Biochemist: The target is a phosphoesterase from a Tissierellia bacterium, possibly just one domain of it, and the binder is a 91-residue helical minibinder.

Target sequence: MKVLVISDSHGDQKTVEEIIRKEKPDLSLHLGDFGRDLKEGISVRGNCDGLSHFPLKRILELKGHRIMMSHGHKEGVKRGLNNLYYHAKEQGVNIVLFGHTHLPLQERIGDILFLNPGSVSLPPPGRKGSYLILELEQGKIEAQFEQIMD

Starting design: QKKLIKLAKKQKALINKGDDALYELAKALGKGGKKISKKKIDKMFDRMVKILDEIIKVAKEIGDFDRLASMPETKENKDKFIKELVEDSNN

Computed backbone of the complex, before any changes:
């Protein structure tokens, strides 16, 4: 199962559509900050999605994986992953997808894999925009970070 | 019902318009933002209040009780609501 994970697209719907056309994922996930840039898929609310109906968190069951989606702004992810980890433990998830920092990240803490795709449109200075491809099977996960090229 | 579909499209458009206006206001008030007059900031707040009023009106017409429950009723609470959204946007 091929899953596209994007975040922090900040109104760049065209680039989001180009990524989907290129990758042809089975499912697309948006981790917030203009989740409306994703026409079809599952979105959570970022700090810039103030009036949107997106939930702050989602729990997904995919190919035997229990996955938490959270933008991370309420958990203070810019200061560290401690609060997000605590919430993930409470929910019994093995994968956490988060955004907000605009920085790609892959880190395993205990039995939980933390993944941040970075920002589609607002990467840090000197970096390209990015997204994440997950290949999910029963008992297997492969994460591949992709750069958005000009 | 064609009427409900039309109202739902209007609601989505108003929410998007509100989030766009909020993003502009948050940028004007955030760090790294250019210096903007108090008069222009007040106009941007007034625009947000007008958009909130339209969202409330459409929510009443649809019967969107969850949205109505989350929306401020008084002018003072609308100003507080907008300030909290700006702080979240700049966090």
């Amino acid at each position: 199962m091929k899953v596209l994970v994007i975040s922090d697209s900040h109104g760049d719907q065209k680039t989001v559509e180009e990524i989907i056309r290129k990758e042809k994922p089975d499912l697309s996930l948006h981790l917030g900050d203009f989740g409306r840039d994703l026409k079809e898929g599952i979105s959570v609310r970022g700090n810039c999605d103030g009036l949107s109906h997106f939930p702050l968190k989602r729990i997904l069951e995919l190919k035997g994986h229990r996955i938490m989606m959270s933008h991370g702004h309420k958990e203070g992810v810019k200061r560290g992953l401690n609060n997000l980890y605590y919430h993930a433990k409470e929910q019994g998830v093995n994968i956490v997808l988060f955004g907000h920092t605009h920085l790609p990240l892959q880190e395993r803490i205990g039995d939980i894999l933390f993944l941040n795709p970075g920002s589609v449109s607002l990467p840090p200075p000197g970096r390209k925009g990015s997204y994440l491809i997950l290949e999910l099977e029963q008992g297997k996960i492969e994460a591949q970070f992709e750069q958005i090229m000009d | 019902q064609k009427k409900l579909i039309k109202l739902a499209k209007k609601q989505k458009a108003l929410i998007n318009k509100g989030d766009d206006a909020l993003y502009e206001l948050a940028k004007a008030l955030g760090k790294g933002g250019k210096k903007i007059s108090k008069k222009k900031i007040d106009k941007m707040f007034d625009r947000m209040v007008k958009i909130l009023d339209e969202i409330i009106k459409v929510a009443k017409e649809i019967g969107d009780f969850d949205r109505l429950a989350s929306m401020p009723e008084t002018k003072e609470n609308k100003d507080k609501f907008i300030k909290e959204l700006v702080e979240d946007s700049n966090n």

What is the site like?

Structural biologist: Mostly loops. The target's stretch from Asn47 to His53 includes an exposed Leu51, with Phe34, His100 and the helical Arg36 and His73 nearby. The binder meets it mainly through helices 1 and 4. All structures and binding effects here are computed rather than measured, so they may be mistaken.

Biochemist: Each candidate is built on the best design so far and compared with it. Binder Ser89, in helix 4, hydrogen-bonds through its backbone to target Asn47. Summarise the consequence of Ser89 to Ile.

Structural biologist: Enhanced binding is predicted, so Ile89 is carried forward. It keeps that bond and packs against target Cys48, while binder Leu22 gains contact with target Leu51. A larger, nonpolar side chain probably covers surface that serine leaves open.

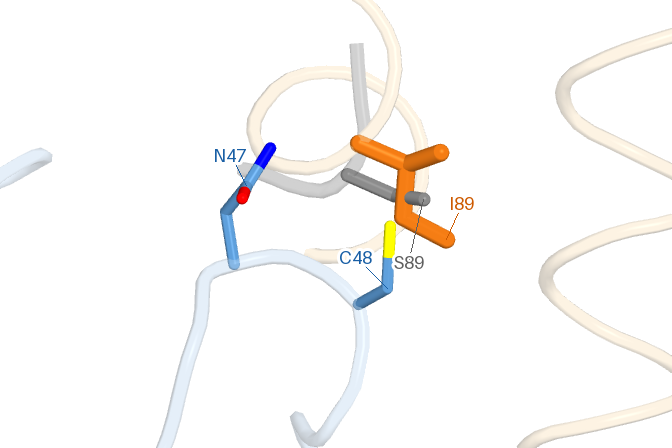
Ser89 to Ile beside target Asn47 and Cys48, with the old side chain gray, the new one orange and target residues blue. The close-ups each come from a single predicted structure, whose polar contacts are dashed; the description keeps to bonds found in a majority of the models.

Biochemist: Asn91, the binder's last residue, only grazes target Lys78 and His100. If I introduce Asn91 to Leu, does binding go down?

Structural biologist: No, it is predicted to hold steady, and Asn91 stays. Leucine makes a backbone hydrogen bond to target Lys78, but its side chain finds no steady packing.

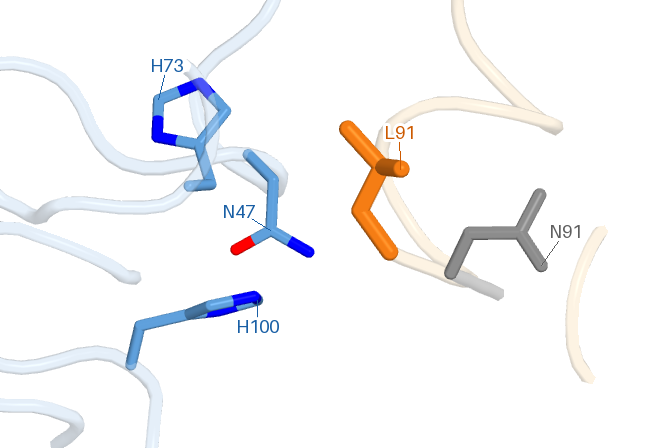
Asn91 to Leu, with target Asn47, His73 and His100.

Biochemist: Ile89 bonds to target Asn47 and rests on Cys48. Does Ile89 to Val damage the interface?

Structural biologist: No, binding is expected to hold, and Ile89 remains. Valine still reaches Cys48, though the backbone bond and binder Leu22's contact disappear. The nonpolar packing may matter more than either.

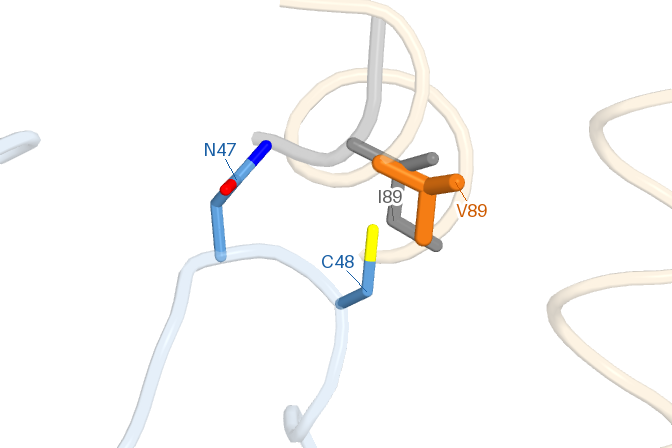
Ile89 to Val, with target Asn47 and Cys48.

Biochemist: Tyr23, in binder helix 1, lies against target Phe34 and Cys48. How is binding affected by Tyr23 to Arg?

Structural biologist: Negatively, in the prediction, so Tyr23 stays. Arginine still touches Phe34 and hydrogen-bonds to the Cys48 backbone, but it brings positive charge close to target Arg36. That repulsion and the missing ring plausibly outweigh the new bond.

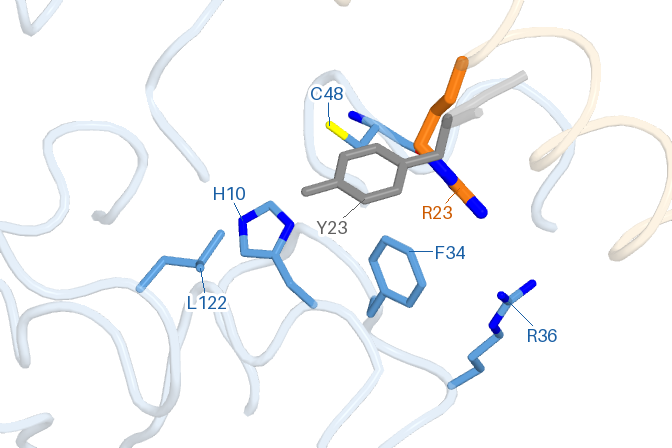
Tyr23 to Arg, with target His10, Phe34, Arg36, Cys48 and Leu122.

Biochemist: Binder Asp88 and Ile89 both make backbone bonds to target Asn47, and Ile89 also touches Cys48. Gain, loss or no change from Asp88 to Asn with Ile89 to Leu?

Structural biologist: A large predicted loss, and neither is kept. The binder has no reliable placement, so there are no new contacts to read. The lost charge or leucine's different branching could be responsible; the pair can't be separated.

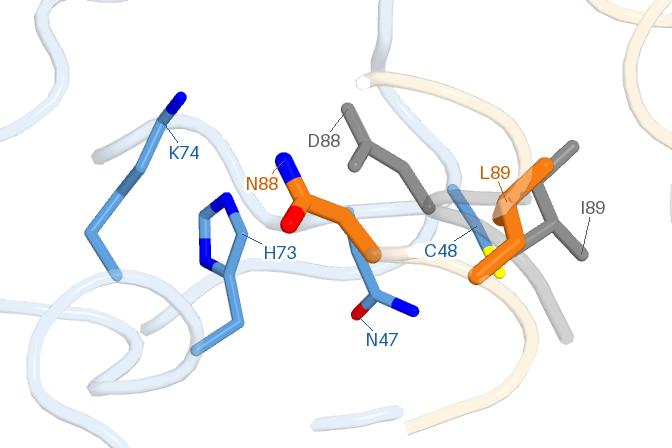
Asp88 to Asn and Ile89 to Leu, with target Asn47, Cys48, His73 and Lys74.

Biochemist: Asp19, in binder helix 1, hydrogen-bonds to the backbone of target Gly50 and Leu51 and packs against Leu51 and Asp49, close to the latter's like charge. Sum up Asp19 to Arg.

Structural biologist: Sharply reduced binding is predicted, with no dependable pose, and the candidate is dropped. Reversing the charge might seem to suit target Asp49, but arginine may be too long here, or be repelled by target Arg36.

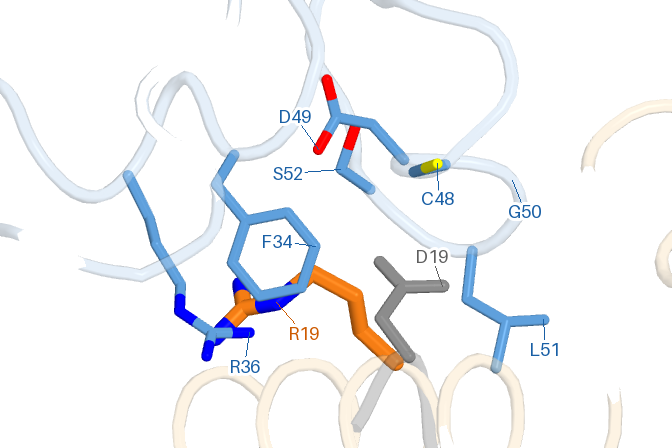
Asp19 to Arg, laid onto the earlier design's pose, with target Phe34, Arg36 and Cys48 through Ser52.

Biochemist: Binder Asn16, in helix 1, leans on target Arg36 and bonds to it through its backbone. Binder Leu52, in helix 2, touches target Leu51. If I introduce Asn16 to Ala and Leu52 to Ala, does binding go down?

Structural biologist: Yes, predicted binding drops steeply, so both stay as they were. No convincing complex emerges. Alanine probably removes packing at both places, and losing Leu52 could loosen the binder's own core, but neither substitution can be singled out.

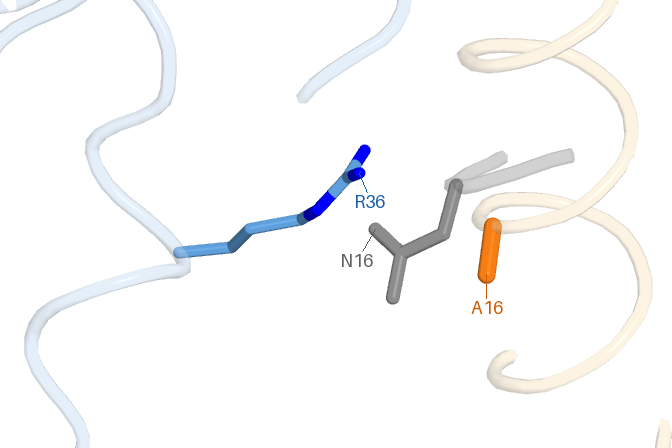
Asn16 to Ala, laid onto the earlier design's pose, with target Arg36.

Biochemist: Back to Asp19, bonded to the target's Gly50 and Leu51 backbone and close to Asp49. Can you tell me whether Asp19 to Gln damages the interface?

Structural biologist: No, it is predicted to benefit binding, and Gln19 joins Ile89 in the best design so far. Glutamine trades the old contacts for packing on target Phe34 and hydrogen bonds to Arg36, Asp49 and the Cys48 backbone, while binder Leu22 leaves target Leu51. A neutral amide both donates and accepts hydrogen bonds, so it can probably bridge opposite charges where aspartate or arginine would repel one.

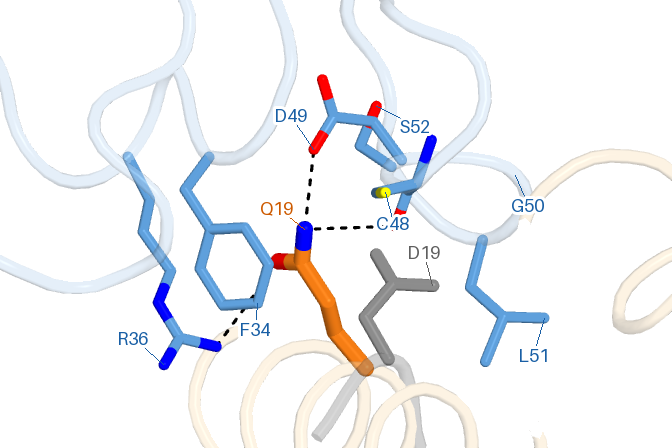
Asp19 to Gln, with target Phe34, Arg36 and Cys48 through Ser52.

Biochemist: Gln19 now holds that network, and Ile89 contacts target Asn47 and Cys48. What do Gln19 to Ala and Ile89 to Lys do together?

Structural biologist: They weaken predicted binding severely, leaving the pose uncertain, and are discarded. Alanine can't make the amide's bonds, and lysine puts a charge on a nonpolar contact. Either could account for it.

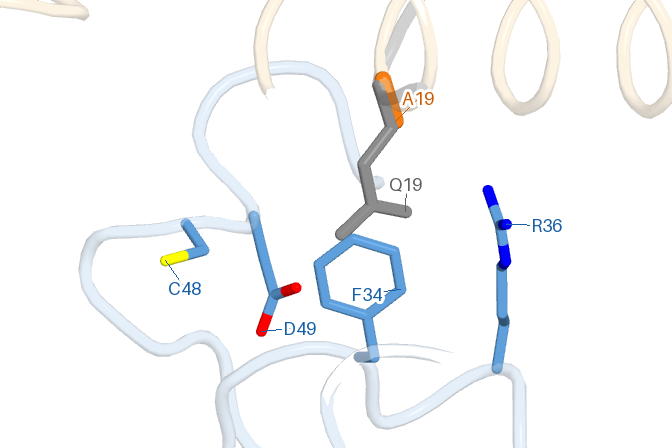
Gln19 to Ala, laid onto the earlier design's pose, with target Phe34, Arg36, Cys48 and Asp49.

Biochemist: Arg67, in binder helix 3, hydrogen-bonds to the backbone of target Leu51. Gain, loss or no change from Arg67 to Ala?

Structural biologist: A predicted loss, so Arg67 stays. Alanine only brushes target His53. It seems to take a long hydrogen-bond donor to reach the loop from that helix.

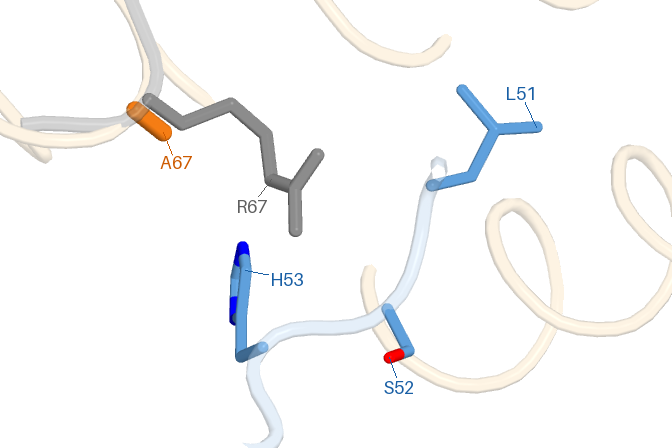
Arg67 to Ala, with target Leu51, Ser52 and His53.

Biochemist: In the best design so far, Tyr23 packs on target Phe34 and hydrogen-bonds to His10. Summarise the effect of Tyr23 to Phe.

Structural biologist: Greatly reduced binding is predicted, and tyrosine is retained. The ring still meets Phe34, but the His10 bond goes with the hydroxyl, and binder Gln19 loses its bond to target Arg36. The hydroxyl may help position this part of helix 1, so a ring alone appears insufficient.

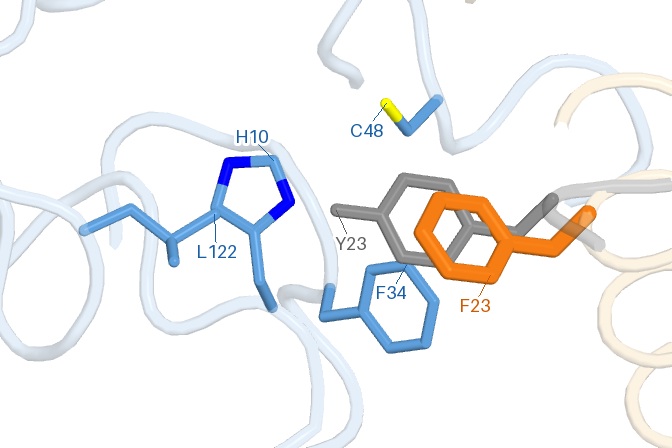
Tyr23 to Phe, with target His10, Phe34, Cys48 and Leu122.

Biochemist: Ile89 still has its backbone bond to target Asn47 and its packing on Cys48. With Ile89 to Met, does binding go down?

Structural biologist: No, it holds steady in the prediction, and Ile89 stays. Methionine loses the bond but covers Cys48, as valine does. The position apparently accepts several nonpolar shapes.

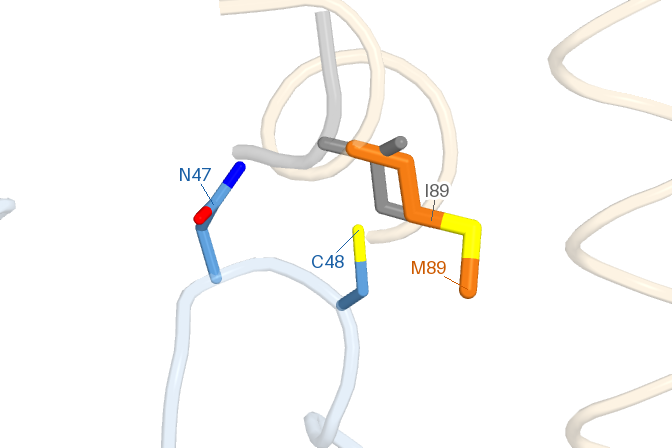
Ile89 to Met, with target Asn47 and Cys48.

Biochemist: Ile55, in binder helix 2, has no consistent target contact, and Asn91 just skims target Lys78 and His100. Do Ile55 to Met and Asn91 to Met harm the interface?

Structural biologist: No, they are expected to benefit binding, and both are carried forward. Met55 reaches target Leu51, and Met91 settles against target Asn47, His73 and His100. Binder Ile15 and Gln19 also gain packing on target His53 and Arg36, respectively. Long, flexible side chains may close gaps that isoleucine, asparagine and leucine leave, though the credit belongs to the pair.

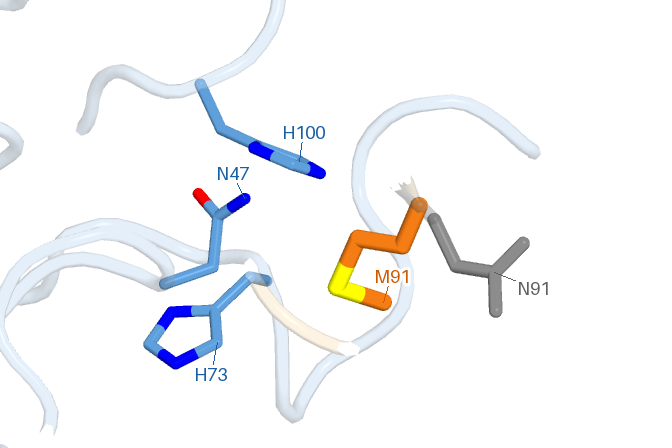
Asn91 to Met, with target Asn47, His73 and His100.

Biochemist: Gln11, in binder helix 1, rests against target His53. How is binding affected by Gln11 to Glu?

Structural biologist: It isn't, really, as modelled, so Gln11 stays. Glutamate has a similar shape and packs the same way, and its charge seems to add nothing.

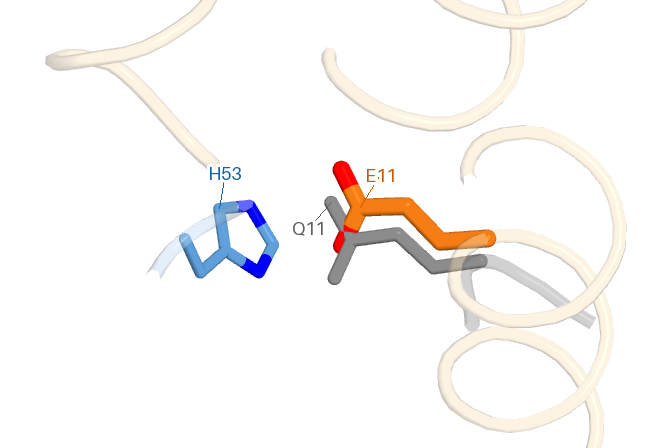
Gln11 to Glu, with target His53.

Biochemist: Lys2, in the same helix, has no lasting target contact. Gain, loss or no change from Lys2 to Arg along with Gln11 to Glu, at the His53 contact?

Structural biologist: No predicted change, and neither is adopted. Neither new residue holds a steady contact. Binder Ile89 regains its backbone bond to target Asn47, while Gln19 loses packing on target Arg36 and Met91 on target His100. These shifts may simply offset each other.

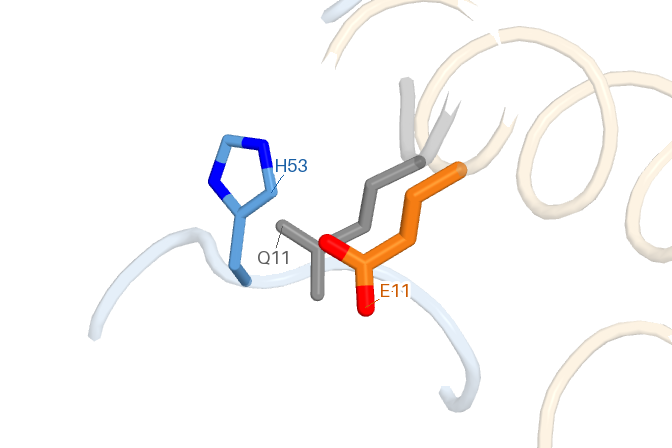
Gln11 to Glu, with target His53.

Biochemist: Asp20, in binder helix 1, forms a salt bridge with target Arg36, and Met91 packs on target Asn47, His73 and His100. Sum up Asp20 to Ala with Met91 to Leu.

Structural biologist: Much weaker binding is predicted, without a trustworthy pose, so both are rejected. Leu91 is tolerated in an earlier candidate, which points toward the lost salt bridge. But there it replaces asparagine, so losing methionine may contribute too.

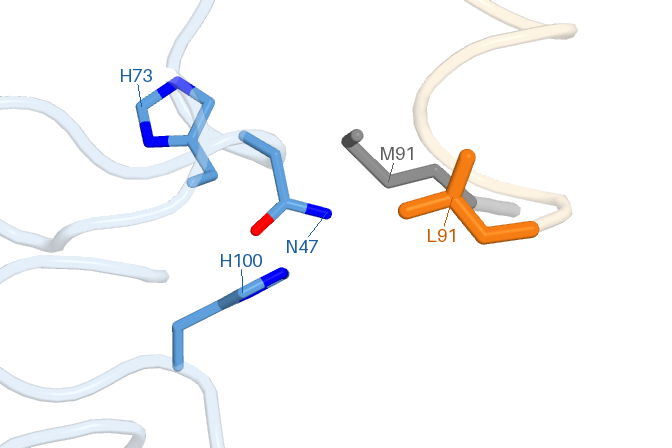
Met91 to Leu, laid onto the earlier design's pose, with target Asn47, His73 and His100.

Biochemist: Which design is best overall?

Structural biologist: The one combining Asp19 to Gln, Ile55 to Met, Ser89 to Ile and Asn91 to Met. It is predicted to bind far better than the start, with a confidently modelled interface.

Final design: QKKLIKLAKKQKALINKGQDALYELAKALGKGGKKISKKKIDKMFDRMVKILDEMIKVAKEIGDFDRLASMPETKENKDKFIKELVEDINM

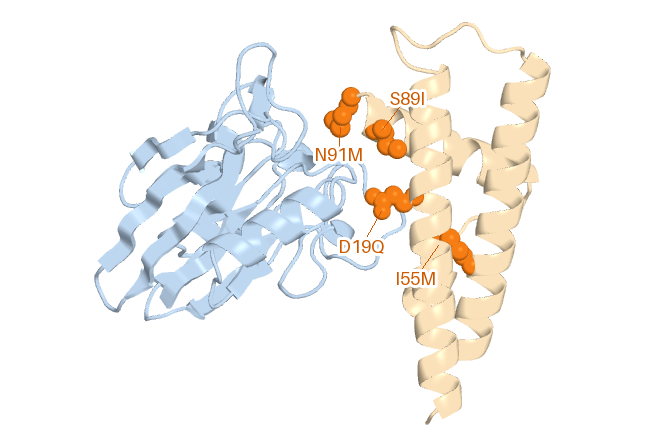
The whole final complex, with the target pale blue, the binder pale orange and side chains that differ from the start as orange spheres.

Biochemist: So what does this target want from a binder?

Structural biologist: The predictions favor a neutral amide at binder position 19, between target Arg36 and Asp49, and tyrosine at 23 against target Phe34. Tyrosine's hydroxyl seems important, although its bond to target His10 isn't seen in the final model. Arginine at 67 holds the target's Leu51 backbone, while binder Ile15, Met55, Phe81 and Leu85 surround that leucine's side chain.

Position 89 favors a nonpolar residue over target Cys48, with isoleucine, valine and methionine about equal. Methionine at 91 suits target His73 and His100, though its gain is shared with Met55. Binder Asn16, Asp20, Leu52 and Asp88 look worth keeping, on the evidence of paired substitutions only, while positions 2 and 11 tolerate conservative swaps. The predictions argue against arginine at 19 or 23, near target Arg36, against removing Tyr23's hydroxyl, and against trimming the side chains that hold the target's loop and Arg36.